# Editing a minibinder against an Activator of Hsp90 ATPase homologue domain

The target is an Activator of Hsp90 ATPase homologue 1/2-like C-terminal domain-containing protein.

Target sequence: MKLDPETDLTFTRTLQAPRALLWECWTTPDHIKHFFVPKPHSIDDCEIDLRVGGRFNTVMSVDGHQMVNEGVYLEVEHEKRLIFTDTYSEGWKPAADPFMTAIIEFEDDGNGGTTYTATARHRSVDARKSHEDMGFLDGWGTVATQLEDYANSLG

Starting binder sequence: MLSKESEEALIILYAFMGEHNAARFLRKFKKNGVKISKEFLELLSKKSPKFKEIIIEFEEEEQ

Backbone model:
């Protein structure tokens, strides 16, 4: 994936879990609920239609308050790369206030783990700077840690 | 009032979901009467100018 530092934020980390298991966690609604948001917040519902243009929708709960987030997949490359965006929802309906396109990449690390790369691509330099200032590395790093822990709990 | 743990998790969540979604959440909290500390609002304002607009909305509500 070719990065544009003007609009893209990225990090790479080796996760101690097999690539196939991390892919399963990212593509299974019941697994999404366990890692996708920091505790004590929760995902109450997740819908995945795993195809280009298929929906990736979540209902998040924070202190008992729900927020619906809608998006679509742009690429599904089995166990290698997943691209989704909130620029559209299912049916290619344009969003009023899109945030980003997410690019999740998985590569075997040669030792039974995974080189995990997560990239957020933004619509403008200002949007990228704002996300960076909000703590992109901390937020997405926390999710990566939760993913690793959850995947390993599956045994 | 939000717990401190929930405030910290919200900062991480906002960094993951972006400031537009953070604003949606904070406005939902305001609409539902959830109290948010001045200290937390000031912390948010340091992270993004967008939160300054939200803080003004909270202050107008309190009068």
């Amino acid at each position: 994936m070719k990065l544009d530092p003007e609009t893209d934020l990225t990090f790479t980390r080796t996760l101690q879990a097999p690539r196939a298991l991390l892919w399963e966690c990212w593509t299974t609604p019941d697994h999404i609920k366990h890692f996708f948001v920091p505790k004590p917040h929760s995902i109450d519902d997740c819908e995945i239609d795993l195809r280009v243009g298929g929906r990736f929708n979540t209902v998040m709960s924070v202190d008992g308050h729900q927020m619906v987030n809608e998006g679509v997949y742009l690429e599904v490359e089995h166990e290698k790369r997943l691209i989704f965006t909130d620029t559209y929802s299912e049916g290619w309906k344009p969003a009023a206030d899109p945030f980003m396109t997410a690019i999740i990449e998985f590569e075997d690390d040669g030792n039974g783990g995974t080189t995990y790369t997560a990239t957020a691509r933004h619509r403008s330099v200002d949007a990228r700077k704002s996300h960076e200032d909000m703590g992109f590395l901390d937020g997405w790093g926390t999710v990566a840690t939760q993913l690793e822990d959850y995947a390993n709990s599956l045994g | 009032m939000l717990s401190k743990e929930s405030e910290e998790a919200l900062i991480i969540l906002y960094a993951f979901m972006g400031e537009h979604n953070a604003a949606r959440f904070l406005r939902k909290f305001k609409k539902n009467g959830v109290k948010i500390s001045k200290e937390f609002l000031e912390l948010l304002s340091k992270k993004s100018p967008k939160f300054k607009e939200i803080i003004i909305e909270f202050e107008e509500e309190e009068q």

Nothing here was measured: all structures and effects on binding are computed predictions.

## The binder's N-terminus and first helix

The first variant, L2A+A9G, was predicted to leave binding about the same. The binder's Leu2, in the opening loop, had rested on target Asp63, whereas alanine made no steady contact. In helix 1, Ala9 had packed against target His41, while glycine only grazed His41 and Val62. Neither original contact seemed essential, and the starting design remained the parent sequence.

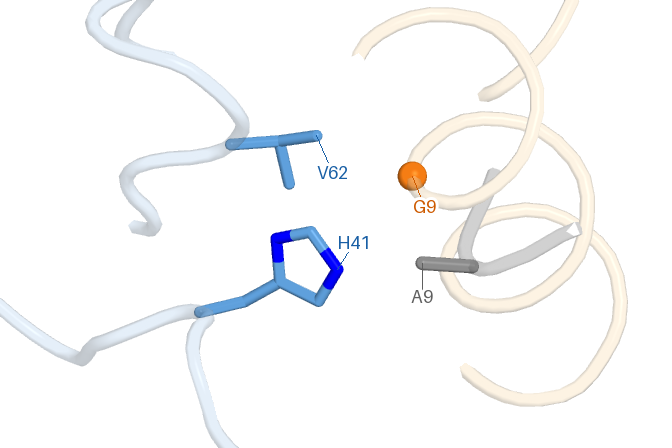
A9G near target His41 and Val62, with the old binder overlaid on the new pose, the old side chain gray, the new one orange and target residues blue. The close-ups each come from a single predicted structure, whose polar contacts are dashed; the description keeps to bonds found in a majority of the models.

Computed against the parent sequence, L10F was positive for binding. The binder's Leu10 had touched target Val62, while phenylalanine packed against target Met134, and binder Leu13 also picked up target Met67. A broad aromatic ring may fill this hydrophobic space better than leucine. L10F was carried forward.

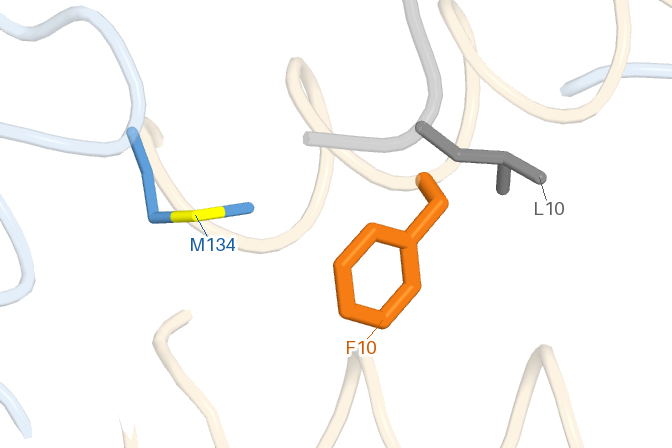
L10F beside target Met134, with the old binder overlaid on the new pose.

The variant containing I12L was predicted to bind about as tightly as the parent sequence. The binder's Ile12 had lain against target Pro38 and His41. In a shifted pose, leucine kept Pro38 and exchanged His41 for Asp138 and Thr142. The two isomers apparently served equally well, and Ile12 stayed.

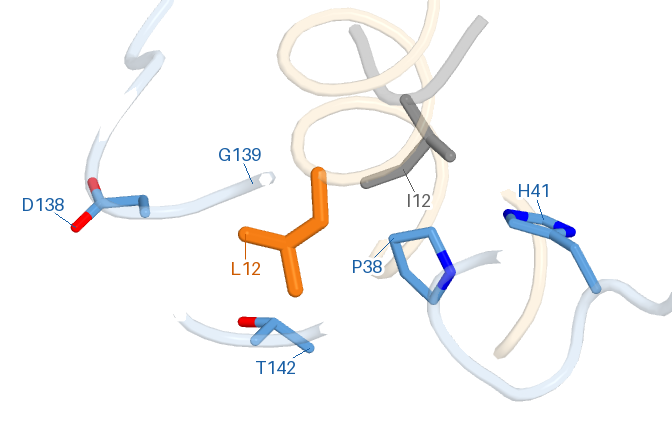
I12L among target Pro38, His41, Asp138, Gly139 and Thr142.

After F16L, modelled affinity was on a par with the parent sequence. Although the pose moved, binder Leu16 touched the same target residues as phenylalanine had: Pro38, Gly139, Trp140 and Val143. This nonpolar patch did not appear to need an aromatic ring. The edit was not kept.

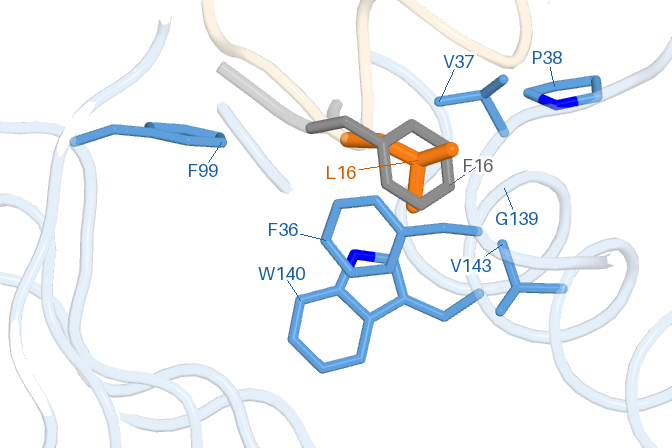
F16L facing target Pro38, Gly139, Trp140 and Val143.

With Y14F applied, predicted binding stayed flat. The binder's Tyr14 had packed on target Ser130 and Met134, and phenylalanine, again in a shifted pose, retained only Met134. The hydroxyl and the Ser130 contact therefore seemed dispensable. The parent sequence was unchanged.

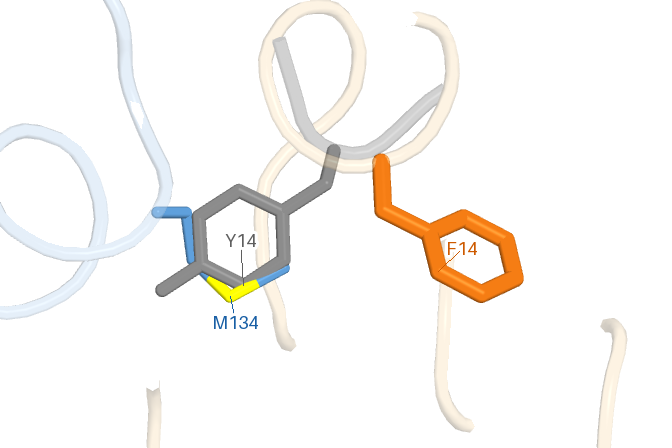
Y14F beside target Met134, with the old binder overlaid on the new pose.

## The surface around target Met134 and Trp140

F16I+K47R was predicted to improve binding. The pose shifted, and binder Ile16 kept target Pro38, Gly139 and Val143 but gave up Trp140. In binder helix 3, Lys47 had lain against target Asp133 and Met134, whereas arginine packed on Met134 and hydrogen-bonded to its backbone. Arginine's guanidinium group is well suited to reaching a backbone carbonyl, but neither edit was tried alone, so the credit could not be divided. Both entered the parent sequence.

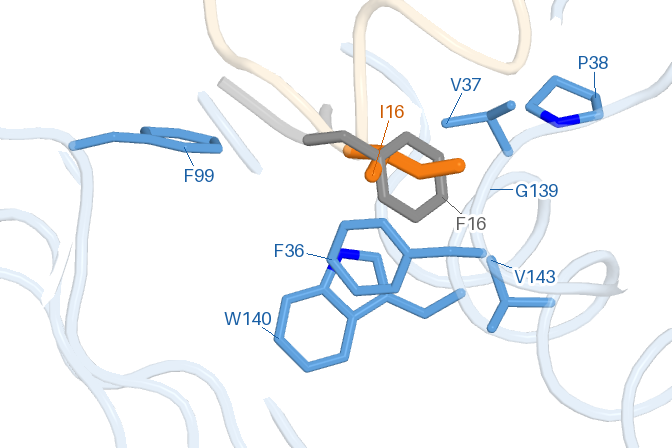
F16I facing target Pro38, Gly139, Trp140 and Val143.

## The binder's second helix

R24H came out negative for computed binding and was dropped. The binder's Arg24 and its histidine replacement both packed on target Met67, so the contacts did not explain the loss. Histidine is shorter and mostly uncharged, and arginine's reach or charge may have mattered.

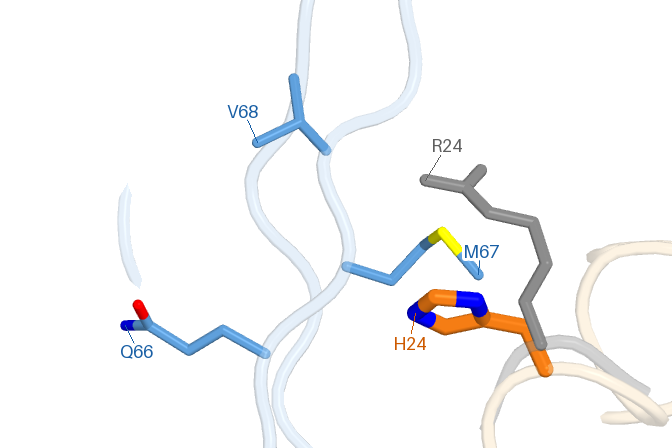
R24H beside target Gln66, Met67 and Val68.

The sequence containing H20N bound with essentially unchanged tightness in the prediction. The binder's His20 had rested against target Asp97, and asparagine kept that contact while adding a hydrogen bond to it. A new hydrogen bond often only replaces one to water, which may be why it brought no benefit. His20 stayed.

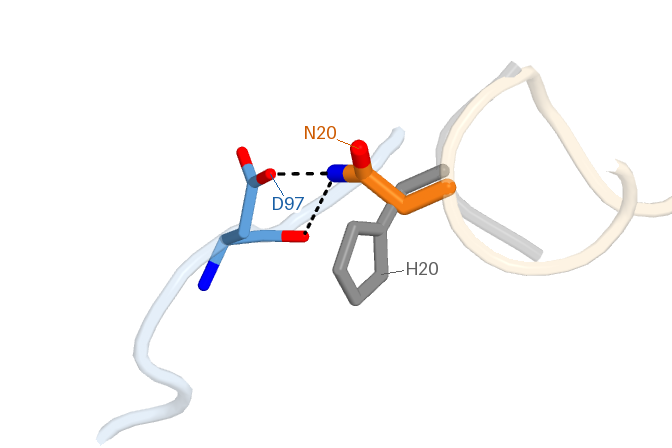
H20N beside target Asp97.

## The middle of the first helix

After Y14M, the binder showed a large predicted gain in affinity. Its residue 14 packed on target Met134 both before and after, and the new contacts lay elsewhere. Binder Ile16 reached target Trp140, binder Arg24 formed a salt bridge with target Asp97, and binder Lys28 hydrogen-bonded to the backbone of target Gln66. Since phenylalanine at position 14 had changed little, a flexible chain in place of a rigid ring may have let the helices settle better. Y14M joined the parent sequence.

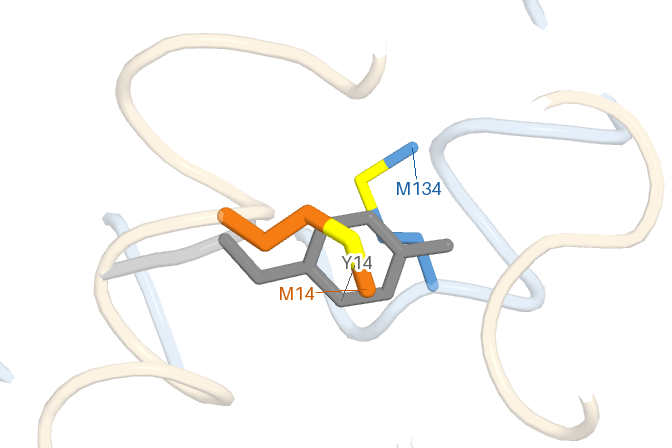
Y14M beside target Met134.

A9E+L13G was expected to reduce binding sharply. The binder's Ala9 had only skimmed the target loop from Pro38 to His41, and glutamate now packed on Lys39, Pro40 and His41. Binder Leu13 had covered target Val37, Pro38 and His41, whereas glycine merely brushed Pro38. Glycine removes hydrophobic bulk and tends to destabilize helices, making it a plausible cause, though the edits were not separated. The pair was discarded.

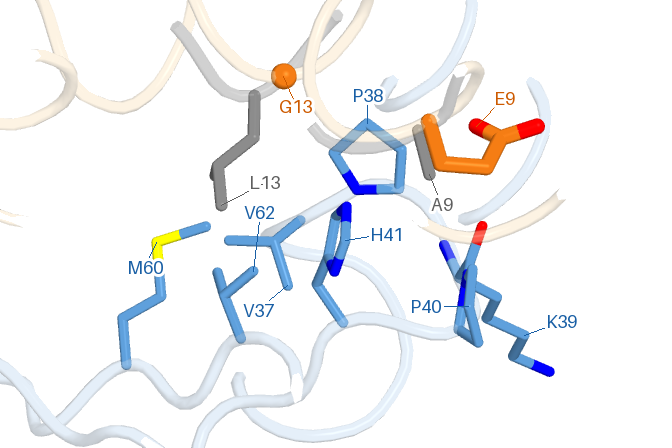
A9E+L13G along the target loop from Val37 to His41.

M17Y would probably weaken binding, according to the prediction. The binder's Met17 had touched target Met60 alone. Tyrosine added target Phe36, Val37 and Asn69 and a hydrogen bond to Thr58, but the salt bridge between binder Arg24 and target Asp97 disappeared, as did binder Arg47's packing on target Met134. The ring may have made its extra contacts at the expense of the wider fit. Met17 was retained.

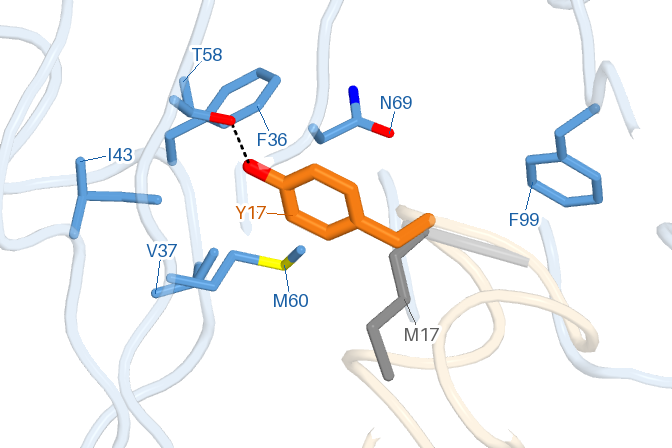
M17Y among target Phe36, Val37, Thr58, Met60 and Asn69.

Computed against the parent sequence, F10L was strongly negative for binding. In this background, binder Phe10 packed on target Val62 and made a backbone hydrogen bond with target His41. Leucine kept only Val62, while binder Ser6 lost its own bond to His41 and binder Leu13 left target Val37. Together with the earlier L10F result, this suggested that the ring helped seat helix 1. Phe10 stayed.

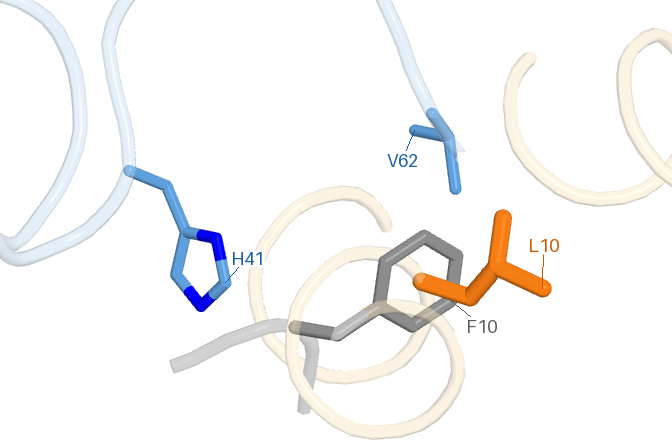
F10L near target His41 and Val62.

## Contacts spanning the first two helices

The variant containing M17Y+R24K was predicted to bind more loosely and was set aside. Binder Tyr17 repeated its contacts around target Met60, and binder Lys24 packed on target Met67 instead of bridging to Asp97 as arginine had. Because M17Y alone had already lowered predicted binding and broken that bridge, the loss could not be pinned on lysine.

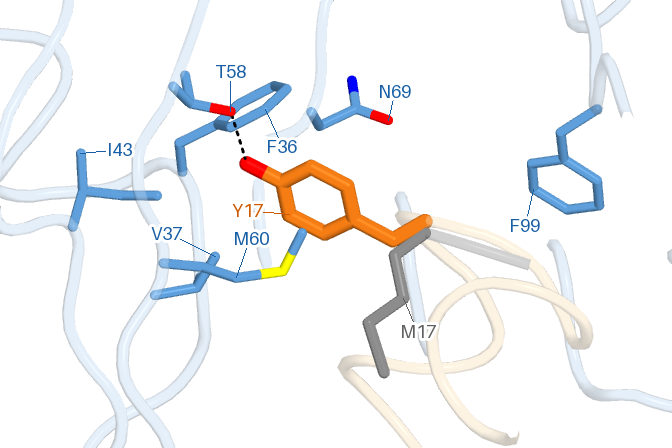
M17Y among target Phe36, Val37, Thr58, Met60 and Asn69.

After A15W, the binder showed a large loss in predicted affinity. Its Ala15, in helix 1, had sat against target Met134 and Gly135, with a backbone hydrogen bond to His131. Tryptophan yielded no reliable pose, so its contacts could not be read. The indole was probably too large for such a close approach, and Ala15 stayed.

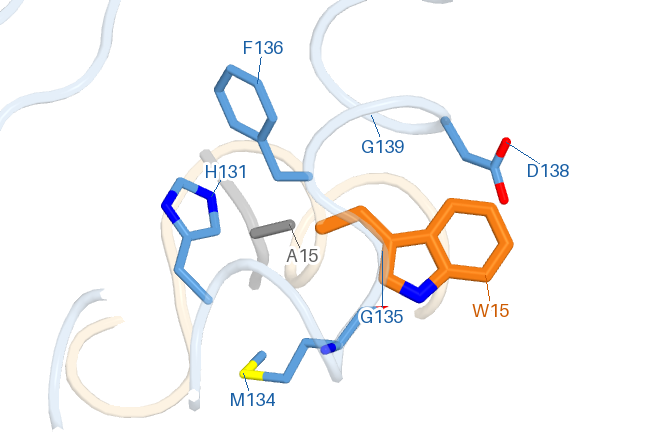
A15W near target His131, Met134 and Gly135.

With S6F applied, predicted binding went down. The binder's Ser6, early in helix 1, had made a backbone hydrogen bond with target His41. Phenylalanine preserved it and added packing on target Pro40, His41 and Asp63, yet the distant bridge from binder Arg24 to target Asp97 was lost. A ring may have gained too little on this partly polar edge to offset that change. The edit was left out.

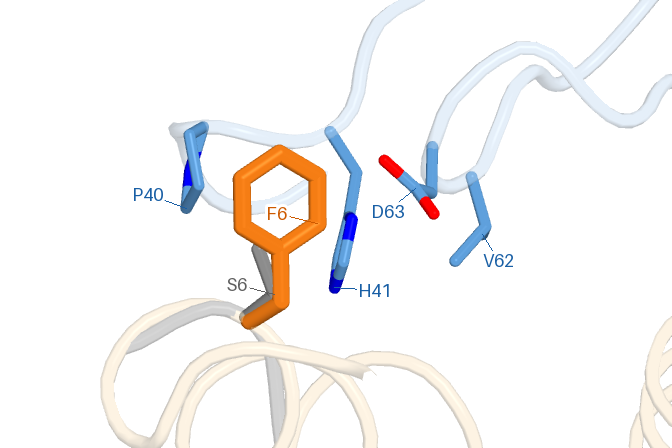
S6F among target Pro40, His41, Val62 and Asp63.

M17Y+H20V would probably compromise binding, as modelled. Binder Tyr17 again spread beyond target Met60, while binder Val20 touched target Asp97 as histidine had. The Arg24 salt bridge was lost, along with binder Leu13's contact with target Val37 and binder Ile16's with target Pro38. Valine offers a carboxylate no polar partner, but M17Y alone could account for the decline. Neither edit was kept.

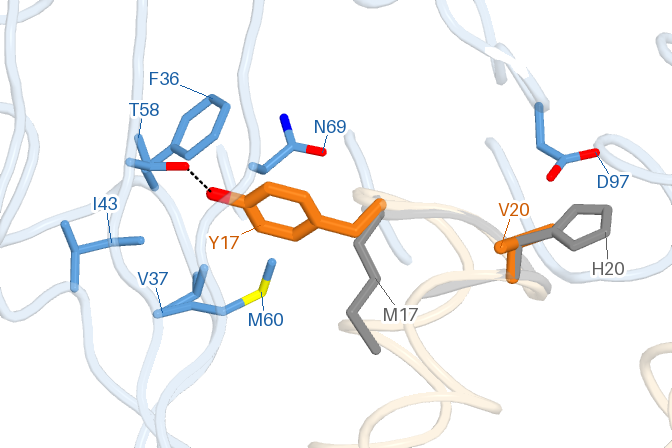
M17Y+H20V near target Phe36, Val37, Thr58, Met60, Asn69 and Asp97.

Computed against the parent sequence, M17V was negative for binding. Binder Val17 still touched target Met60, as methionine had, but binder Ile16 lost target Trp140 and the Arg24 salt bridge again broke. With both a larger ring and a shorter branched chain faring worse, methionine's length and flexibility seemed to suit this site. The parent sequence stood.

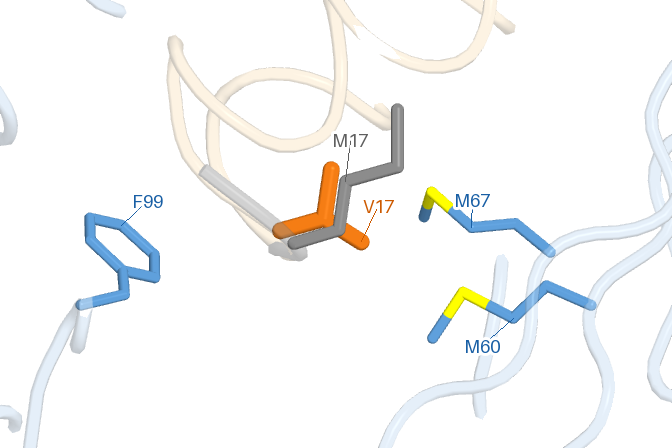
M17V near target Met60, Met67 and Phe99.

## What the target wants from a binder

The best design carried L10F+Y14M+F16I+K47R. It was predicted to bind far better than the starting design, with a confidently modelled interface.

Final binder sequence: MLSKESEEAFIILMAIMGEHNAARFLRKFKKNGVKISKEFLELLSKRSPKFKEIIIEFEEEEQ

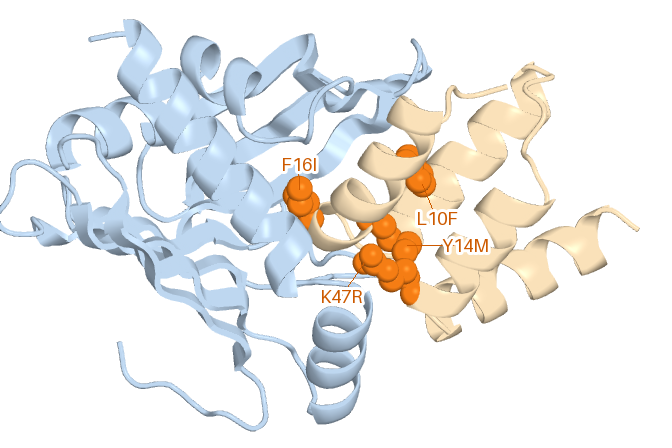
The final complex, with the target pale blue, the binder pale orange and the side chains that differ from the start as orange spheres.

The predictions favored a hydrophobic face on binder helix 1, with each side chain matched to its space. They preferred phenylalanine at position 10 by target Val62, flexible methionines at 14 and 17 against target Met134 and Met60, and a small alanine at 15 against target Gly135. Binder Leu13 covered target Val37 and Pro38, though its removal was tested only in a pair. Positions 12 and 16 tolerated the hydrophobic alternatives tried.

Around that core, the favored design placed binder Arg24 by target Asp97 and binder Arg47 by the target's Met134 backbone and Asp138, with which it formed a salt bridge in the final model. Binder position 20 accepted histidine or asparagine. Binder Phe25, Lys28, Phe29 and Asn32 lined the target stretch from Met60 to Met67 but were never edited.

The predictions argued against bulky rings at binder positions 6, 15 and 17, against leucine at 10, valine at 17 and histidine at 24, and probably against glycine at 13. Extra local contacts did not by themselves improve predicted binding, and they often came with the loss of contacts elsewhere, notably the bridge to target Asp97.